Scientist: The target is a polyketide cyclase/dehydrase from Actinomycetes, possibly a single domain of it: MEVLLNAPNATGRIEIDAAPEAVYSLVSDPGQLAGLAEEYAGHRWVGGACEPAVGAKFRGRNRRGFRRWSTLSTITDAEPGRRFGFEVTSVAGLPVARWQYDFEPARDGCVVVESMWERRPAWFEVATSTVTGVWDREQANTANIAATLARLKRAAEASR

The starting design is a 72-residue minibinder: GFTPEQRIEFAKNPDALLEKIQEAIENGTDDEYILELIVIAQYRIFEGGDEEESDEEFDAYMDRLEALEDQF

The two are predicted to dock like this:
């Protein structure tokens, strides 16, 4: 069961002059998402999955400077032109975060909102920060969201 | 727990860390200790910056770690 959260821990919003379905297709492809995100450097599908669908899992390869780490993402929402969402876990199923993209039609394209909810218990947050070098994950995630959305806008508008 | 220096040293020596995890499981060591080692083991640090790890090498390492996790 997905935890119902009121406010995301980090969020950003951008207007994109492209159809919501076209923008969704860029975000919902983990290979393309890797070219847009700051720390996310690659992926592989797990369990025989080969495309985004609810329940599909992909393992993310993450990088920051000389550090690399792995995450597992389970897709919970795959609604073309409306929502793409996934829950991120680490080793032993330890919760990390939820990421969600919302798309709303607008007159000349769409509005995209990217949101993140923190799932890590305090001890796990400290342990991961020591080896990743990120001590203010909300600030880092807020900056990363803004950069990702700006890149998404450029990519989507270039592809119109 | 481990000191920051210990955590970084473990992350720089991932194959030795996998062996340490296996030994800890075999010895019936405290679950929190094993879990902490597993959390550290998912990280890779390239001291000196000379070698690149391929995605295939990284994935293979993570598969080995997952196999240890399944025993735990």
């Amino acid at each position: 069961m997905e935890v119902l959260l009121n406010a995301p821990n980090a969020t950003g919003r951008i207007e994109i002059d492209a159809a919501p379905e076209a923008v969704y297709s860029l975000v919902s492809d983990p290979g393309q998402l890797a070219g847009l995100a700051e720390e996310y450097a690659g992926h592989r599908w797990v369990g025989g999955a080969c495309e985004p669908a609810v329940g599909a899992k992909f393992r993310g390869r993450n990088r920051r400077g000389f550090r690399r780490w792995s995450t597992l993402s389970t897709i919970t929402d795959a609604e073309p032109g409306r929502r793409f969402g996934f829950e991120v876990t680490s080793v032993a199923g330890l919760p990390v975060a939820r990421w969600q993209y919302d798309f709303e039609p607008a007159r000349d394209g769409c509005v995209v909102v990217e949101s993140m909810w923190e799932r890590r218990p305090a001890w796990f947050e400290v342990a991961t920060s020591t080896v990743t070098g990120v001590w203010d994950r909300e600030q880092a995630n807020t900056a990363n969201i803004a950069a990702t959305l700006a890149r998404l806008k450029r990519a989507a508008e270039a592809s119109r | 727990g481990f000191t920051p220096e210990q955590r970084i040293e473990f992350a720089k020596n991932p194959d030795a860390l996998l062996e340490k995890i296996q030994e800890a499981i075999e010895n019936g060591t405290d679950d929190e200790y094993i879990l902490e080692l597993i959390v550290i083991a998912q990280y890779r640090i390239f001291e000196g910056g000379d070698e690149e790890e391929s995605d295939e090498e990284f994935d293979a390492y993570m598969d080995r770690l997952e196999a240890l996790e399944d025993q735990f």

Where do they meet?

Colleague: The binder's strand pairs with the target's backbone at F66 and R68. Its helices meet hydrophobic target residues such as V91, W123 and F124, and its acidic fourth helix faces several target arginines. All structures and binding effects here are computed, not measured.

Scientist: The first trial is Y to F at position 43. Would one anticipate lower predicted affinity than with the parent sequence, our best so far?

Colleague: No, comparable binding is predicted. Either ring at this strand position nestles against the target's W69, T128, V131 and T132, so the hydroxyl seems dispensable. The parent stays.

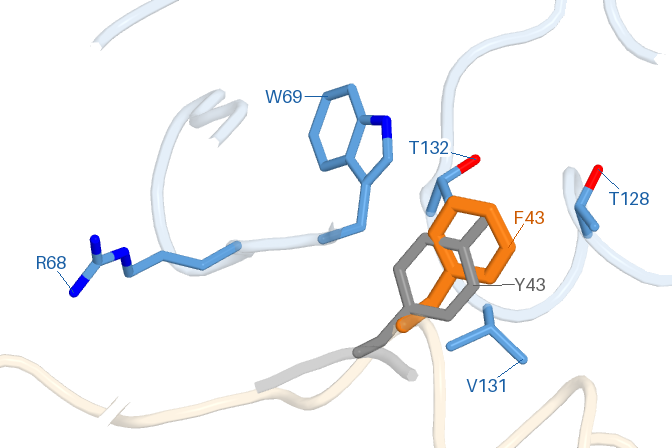
Y to F at position 43 near target W69, T128, V131 and T132, with the old side chain gray, the new orange and target residues blue. Throughout, dashed lines are the polar contacts of just the one model drawn; the text goes by what most predictions agree on, which may be fewer bonds.

Scientist: What is expected from Q to H at position 42, F to M at 46, F to L at 58 and D to N at 59?

Colleague: Likely impaired binding, with no reliable placement of the binder. The parent's Q42 hydrogen-bonds to target S90, its F46 and F58 flank target R68, and its D59 pairs with target R44 and R61. Losing two rings and a charge may be too much, but no replacement is isolated.

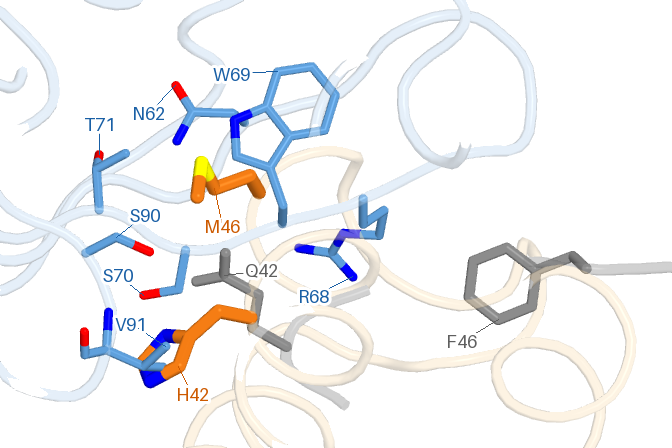
F to M at position 46 and Q to H at 42, overlaid on the parent's pose near target R68, S90 and V91.

Scientist: Would a variant with R to F at position 44, I to G at 45, D to H at 63 and E to Y at 69 be expected to bind less well?

Colleague: Yes, far less well in the prediction, and the pose is uncertain. Glycine could loosen the binder's pairing strand, while the helix replacements remove a salt bridge to target R44 and an acid that hydrogen-bonds to target A92. Any could contribute.

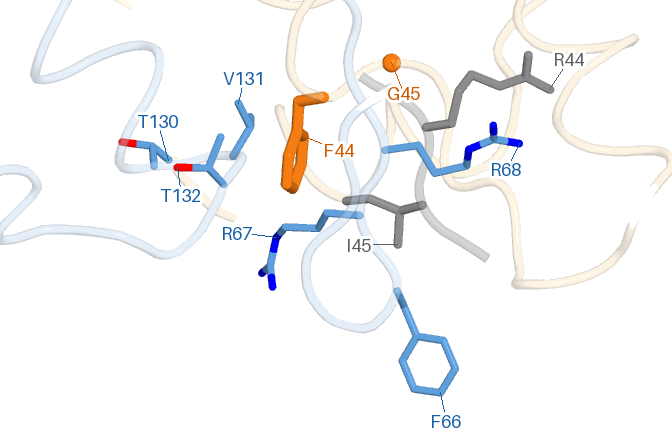
R to F at position 44 and I to G at 45, overlaid on the parent's pose near target F66, R67 and R68.

Scientist: Does Y to H at position 43 improve recognition?

Colleague: No, predicted recognition is about the same. Histidine keeps tyrosine's packing partners, and binder E52 gains a salt bridge to target R63. The site apparently accepts several flat rings. The parent stays.

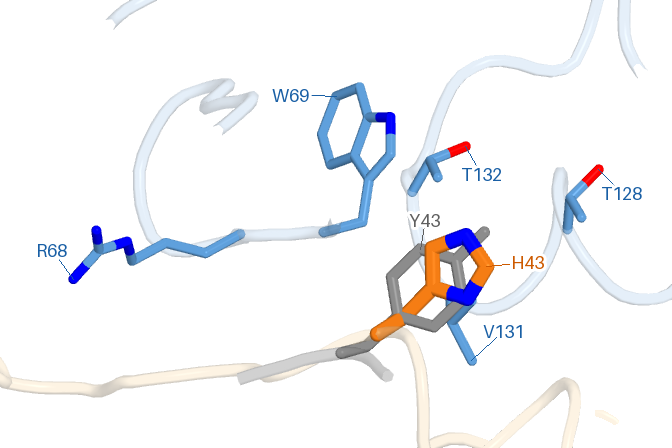
Y to H at position 43 near target W69, T128, V131 and T132.

Scientist: Next is R to E at position 44 with E to W at 53. Would skipping it mean missing a better binder?

Colleague: No, predicted binding declines, and no dependable pose emerges. In the parent, both positions hydrogen-bond to target R68, and the loop's E53 also forms a salt bridge with it. Tryptophan cannot supply that charge, though either replacement could be responsible.

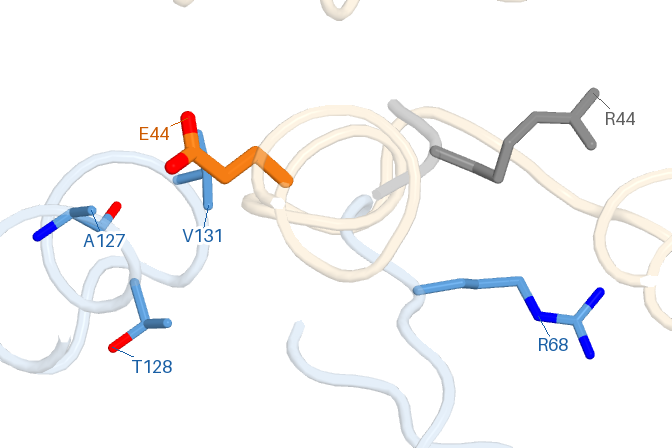
R to E at position 44, overlaid on the parent's pose near target R68 and V131.

Scientist: Would one anticipate a drop in predicted binding from Q to P at position 42?

Colleague: No, far better binding is predicted. This loop residue, just before the strand, trades its hydrogen bond to target S90 for a backbone one with S70, still touching V91. Binder I8, A11 and V39 gain packing on target T130, V131 and L94, though some contacts with target R68 lapse. Proline's rigid ring may preshape the strand's entrance. This becomes the parent.

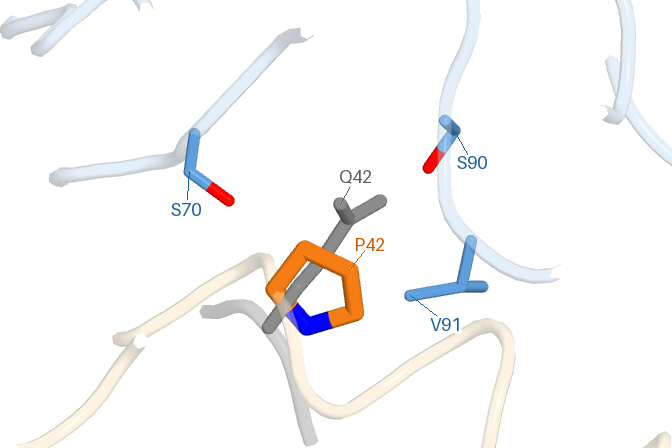
Q to P at position 42 near target S70, S90 and V91.

Scientist: What is expected from R to G at position 7, Y to F at 43, D to S at 59 and E to V at 69?

Colleague: Likely much impaired binding. Glycine gives up the first helix's packing on target A127, serine loses the salt bridge to target R61, and valine loses the hydrogen bond to target A92. Binder P42's backbone bond also goes. F43 keeps its contacts and was neutral earlier, so the others are likelier causes.

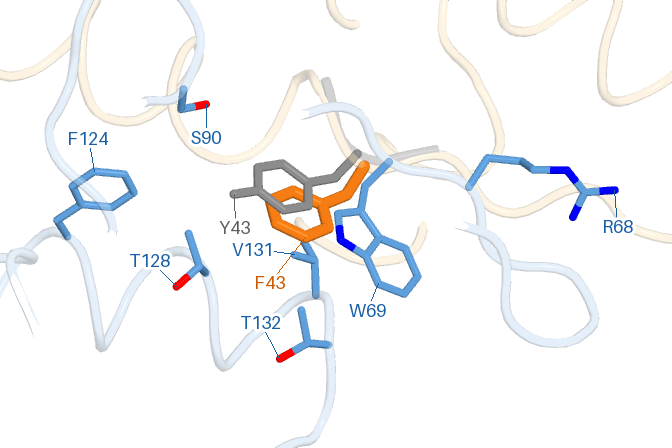
Y to F at position 43 near target W69, F124, T128 and V131.

Scientist: Would the variant with M to I at position 62 be expected to bind less well?

Colleague: No, it is predicted to bind better. Both residues pack from the fourth helix against target R59 and S70, but binder E53, D55 and F58 now regain contacts with target R68. The shorter, branched side chain may seat the helix better. It is carried forward.

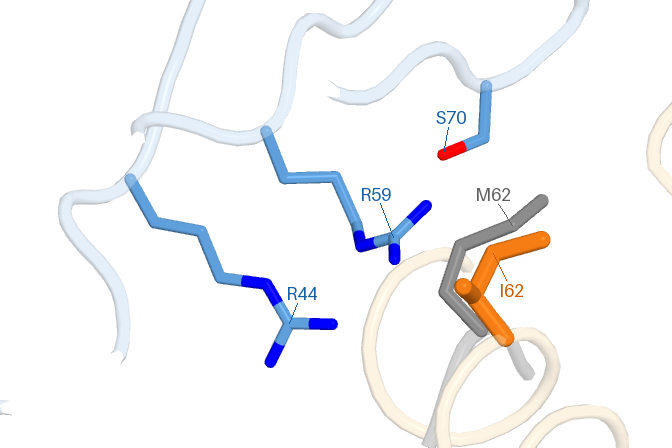
M to I at position 62 near target R59 and S70.

Scientist: Does V to A at position 39 with L to M at 65 improve recognition?

Colleague: Yes, predicted recognition improves. Alanine, in the third helix, keeps target W123 and F124 while binder L35 takes over the contact with L94. Methionine touches target V91 as leucine did. A smaller residue at 39 may allow a snugger fit, but the credit can't be divided. Both join the parent.

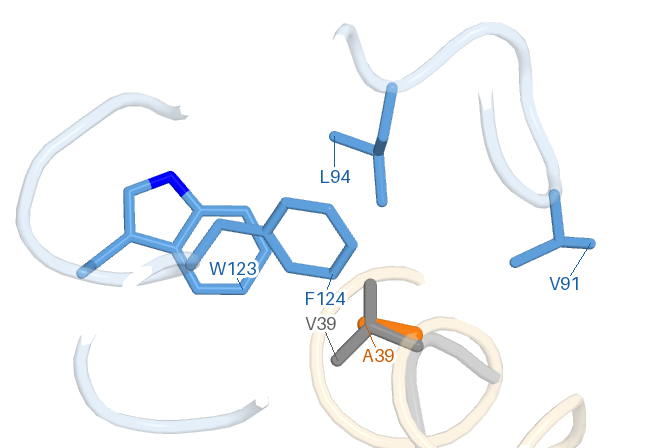
V to A at position 39 near target L94, W123 and F124.

Scientist: Would skipping I to L at position 40 with E to Y at 69 mean missing a better binder?

Colleague: No, modelled binding declines. Leucine only grazes target V131, where isoleucine packed. Tyrosine keeps target A92 but loses the hydrogen bond and V91, and binder I62 loses its packing too. The bulky ring may displace the fourth helix, though neither replacement is isolated.

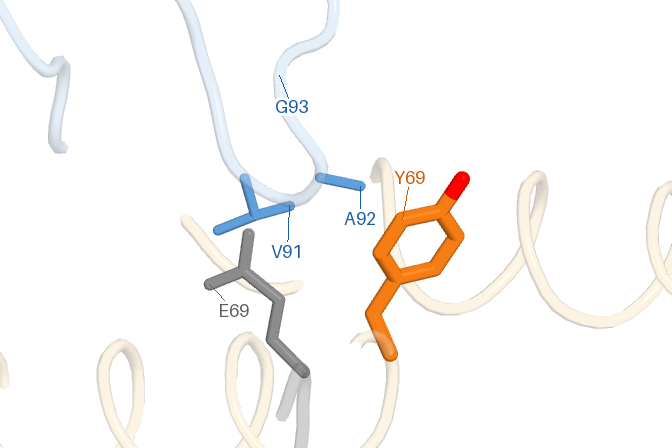
E to Y at position 69 near target V91 and A92.

Scientist: Would one anticipate lower predicted affinity from F to Y at position 46?

Colleague: No, comparable binding is expected. This strand residue keeps its backbone bond to target F66 and its ring against target R68, so the hydroxyl seems to add little. The parent stays.

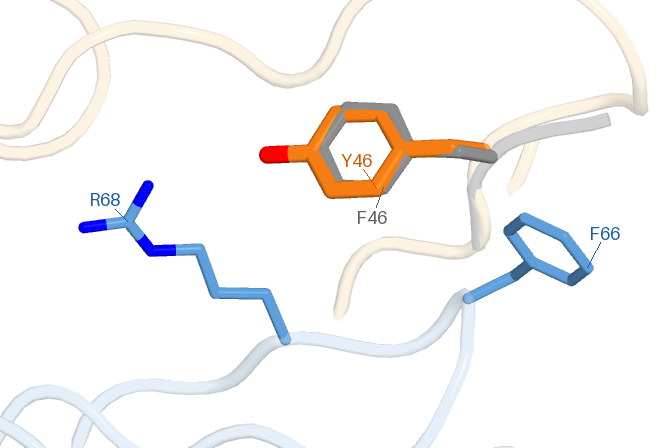
F to Y at position 46 near target F66 and R68.

Scientist: What is expected from R to V at position 44 with F to L at 58?

Colleague: Likely much impaired binding. Valine preserves the backbone bond to target R68. Leucine, though, reaches only R68, whereas phenylalanine also covered target R61, W69 and S70. That suggests the fourth helix needs a broad ring here, although valine may share the blame.

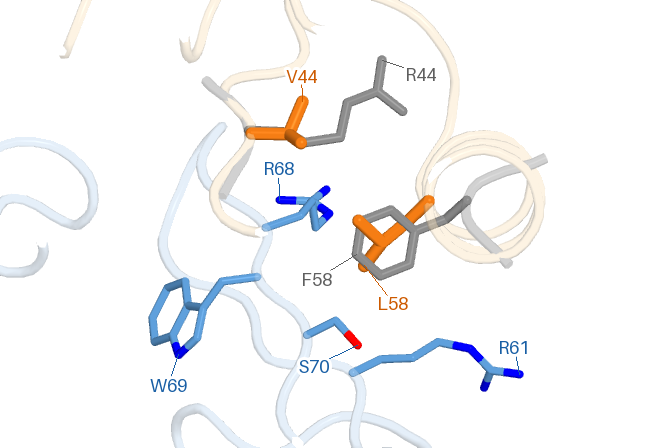
F to L at position 58 and R to V at 44 near target R61, R68, W69 and S70.

Scientist: Would the variant with R to K at position 44 be expected to bind less well?

Colleague: No, about as well in the prediction. The bond to target R68 runs through the backbone and persists, and lysine is similarly long and positive. The parent keeps arginine.

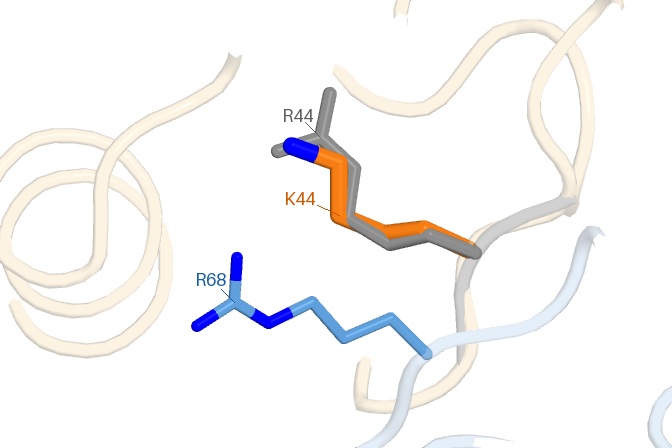
R to K at position 44 near target R68.

Scientist: Does combining R to D at position 44, E to W at 52, D to E at 59 and E to R at 69 improve recognition?

Colleague: No, predicted recognition worsens greatly, with no trustworthy pose. The parent's E69 hydrogen-bonds to target A92's backbone, and its D59 pairs with target R61. Two charge reversals might disrupt this interface, but there are no new contacts to explain the result.

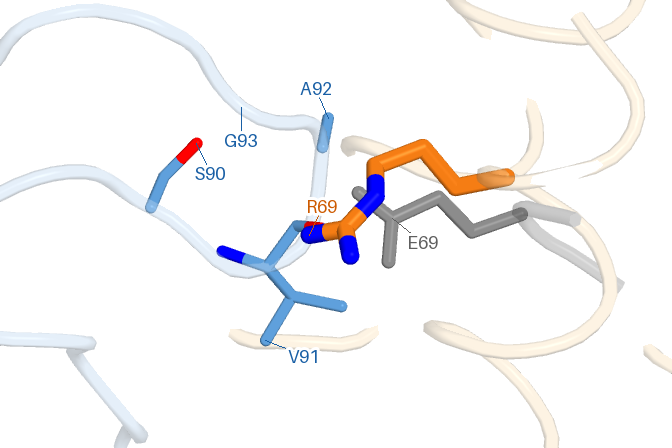
E to R at position 69 near target V91 and A92.

Scientist: Would skipping R to L at position 7, F to Y at 46, G to P at 48 and E to I at 69 mean missing a better binder?

Colleague: Yes, it is predicted to bind better. Leucine adds target T130 to the contact with A127. Tyrosine and the loop's proline both pack against target F66, which glycine never steadily touched. Isoleucine keeps target V91 but gives up A92. Extra nonpolar packing plausibly outweighs the lost hydrogen bond. All four enter the parent.

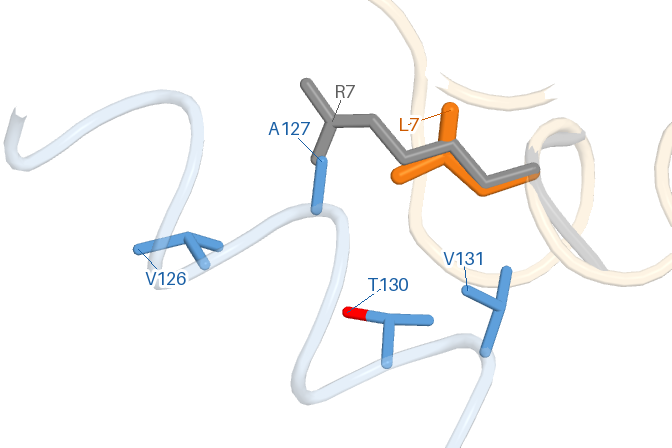
R to L at position 7 near target A127 and T130.

Scientist: Would one anticipate a drop in predicted binding from I to F at position 62?

Colleague: Yes, it is predicted to bind much more weakly. Phenylalanine keeps target R59 and S70 and even adds V91, so the contacts don't explain it. The ring may be too bulky where methionine and isoleucine fit.

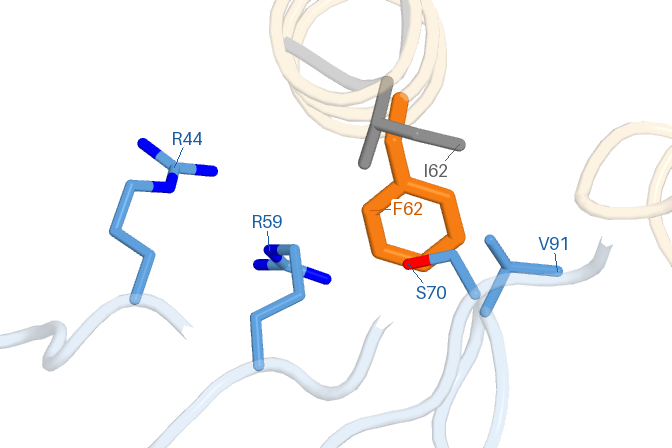
I to F at position 62 near target R59, S70 and V91.

Scientist: What is expected from I to T at position 8?

Colleague: Likely comparable binding. Threonine only brushes target T130, where isoleucine packed, so this first-helix contact seems minor. Isoleucine stays.

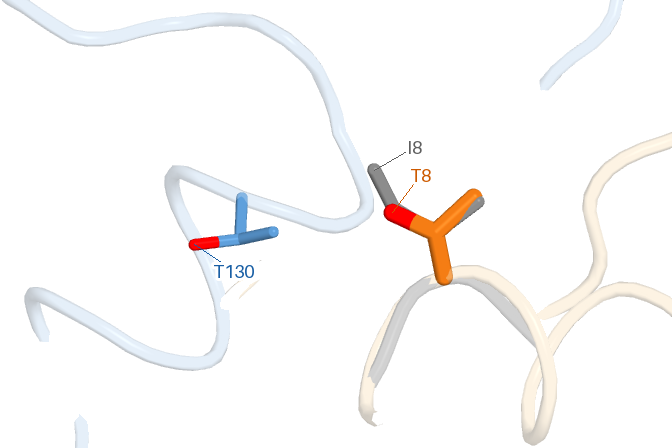
I to T at position 8 near target T130.

Scientist: Would the variant with P to G at position 48 be expected to bind less well?

Colleague: Yes, less well in the prediction. Reverting this one residue removes its packing on target F66 and probably loosens the loop. That supports a contribution from proline itself, which stays.

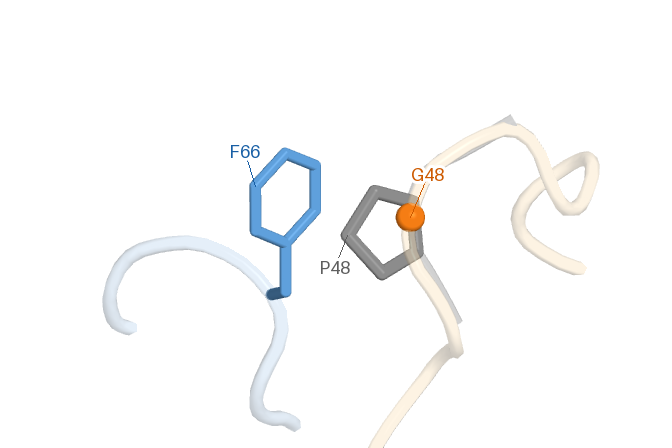
P to G at position 48 near target F66.

Scientist: Does L to P at position 35 with A to H at 39 improve recognition?

Colleague: No, predicted recognition worsens greatly. Proline loses leucine's packing on target L94 and W123 and may distort the third helix. Histidine reaches more of the target, including a hydrogen bond to S90, but binder I38 loses target V91. Crowding and helix damage are both plausible.

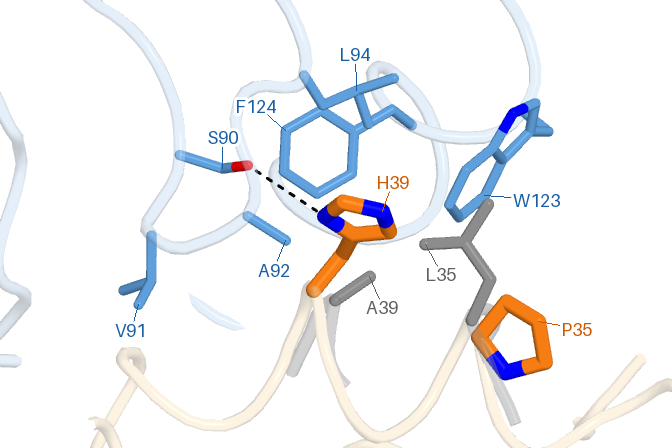
A to H at position 39 and L to P at 35 near target S90, L94, W123 and F124.

Scientist: Which design is best overall?

Colleague: The current parent, with L7, A39, P42, Y46, P48, I62, M65 and I69. It is predicted to bind far better than the start, with a confidently modelled interface.

Its sequence is: GFTPEQLIEFAKNPDALLEKIQEAIENGTDDEYILELIAIAPYRIYEPGDEEESDEEFDAYIDRMEALIDQF

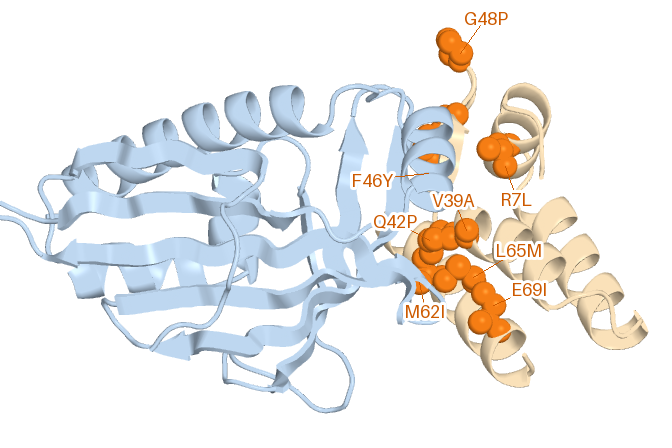
The final complex, with the target pale blue, the binder pale orange and side chains that differ from the start as orange spheres.

Scientist: What does this target want from a binder?

Colleague: The predictions favor a strand paired with target F66, R68 and S70, bracketed by prolines at binder positions 42 and 48. Within it, position 43 accepts Y, F or H, 44 accepts R or K, and 46 accepts F or Y. Isoleucine suits position 62.

With less direct evidence, they favor a broad ring at binder position 58, acids at 55, 59, 63 and 66 facing the target's arginines, and nonpolar residues at 7, 35, 40, 65 and 69, with a small one at 39.

They argue against phenylalanine at binder position 62 and glycine at 48. Proline at 35, leucine at 58 and acids at 44 also look risky, though each appears only alongside other replacements.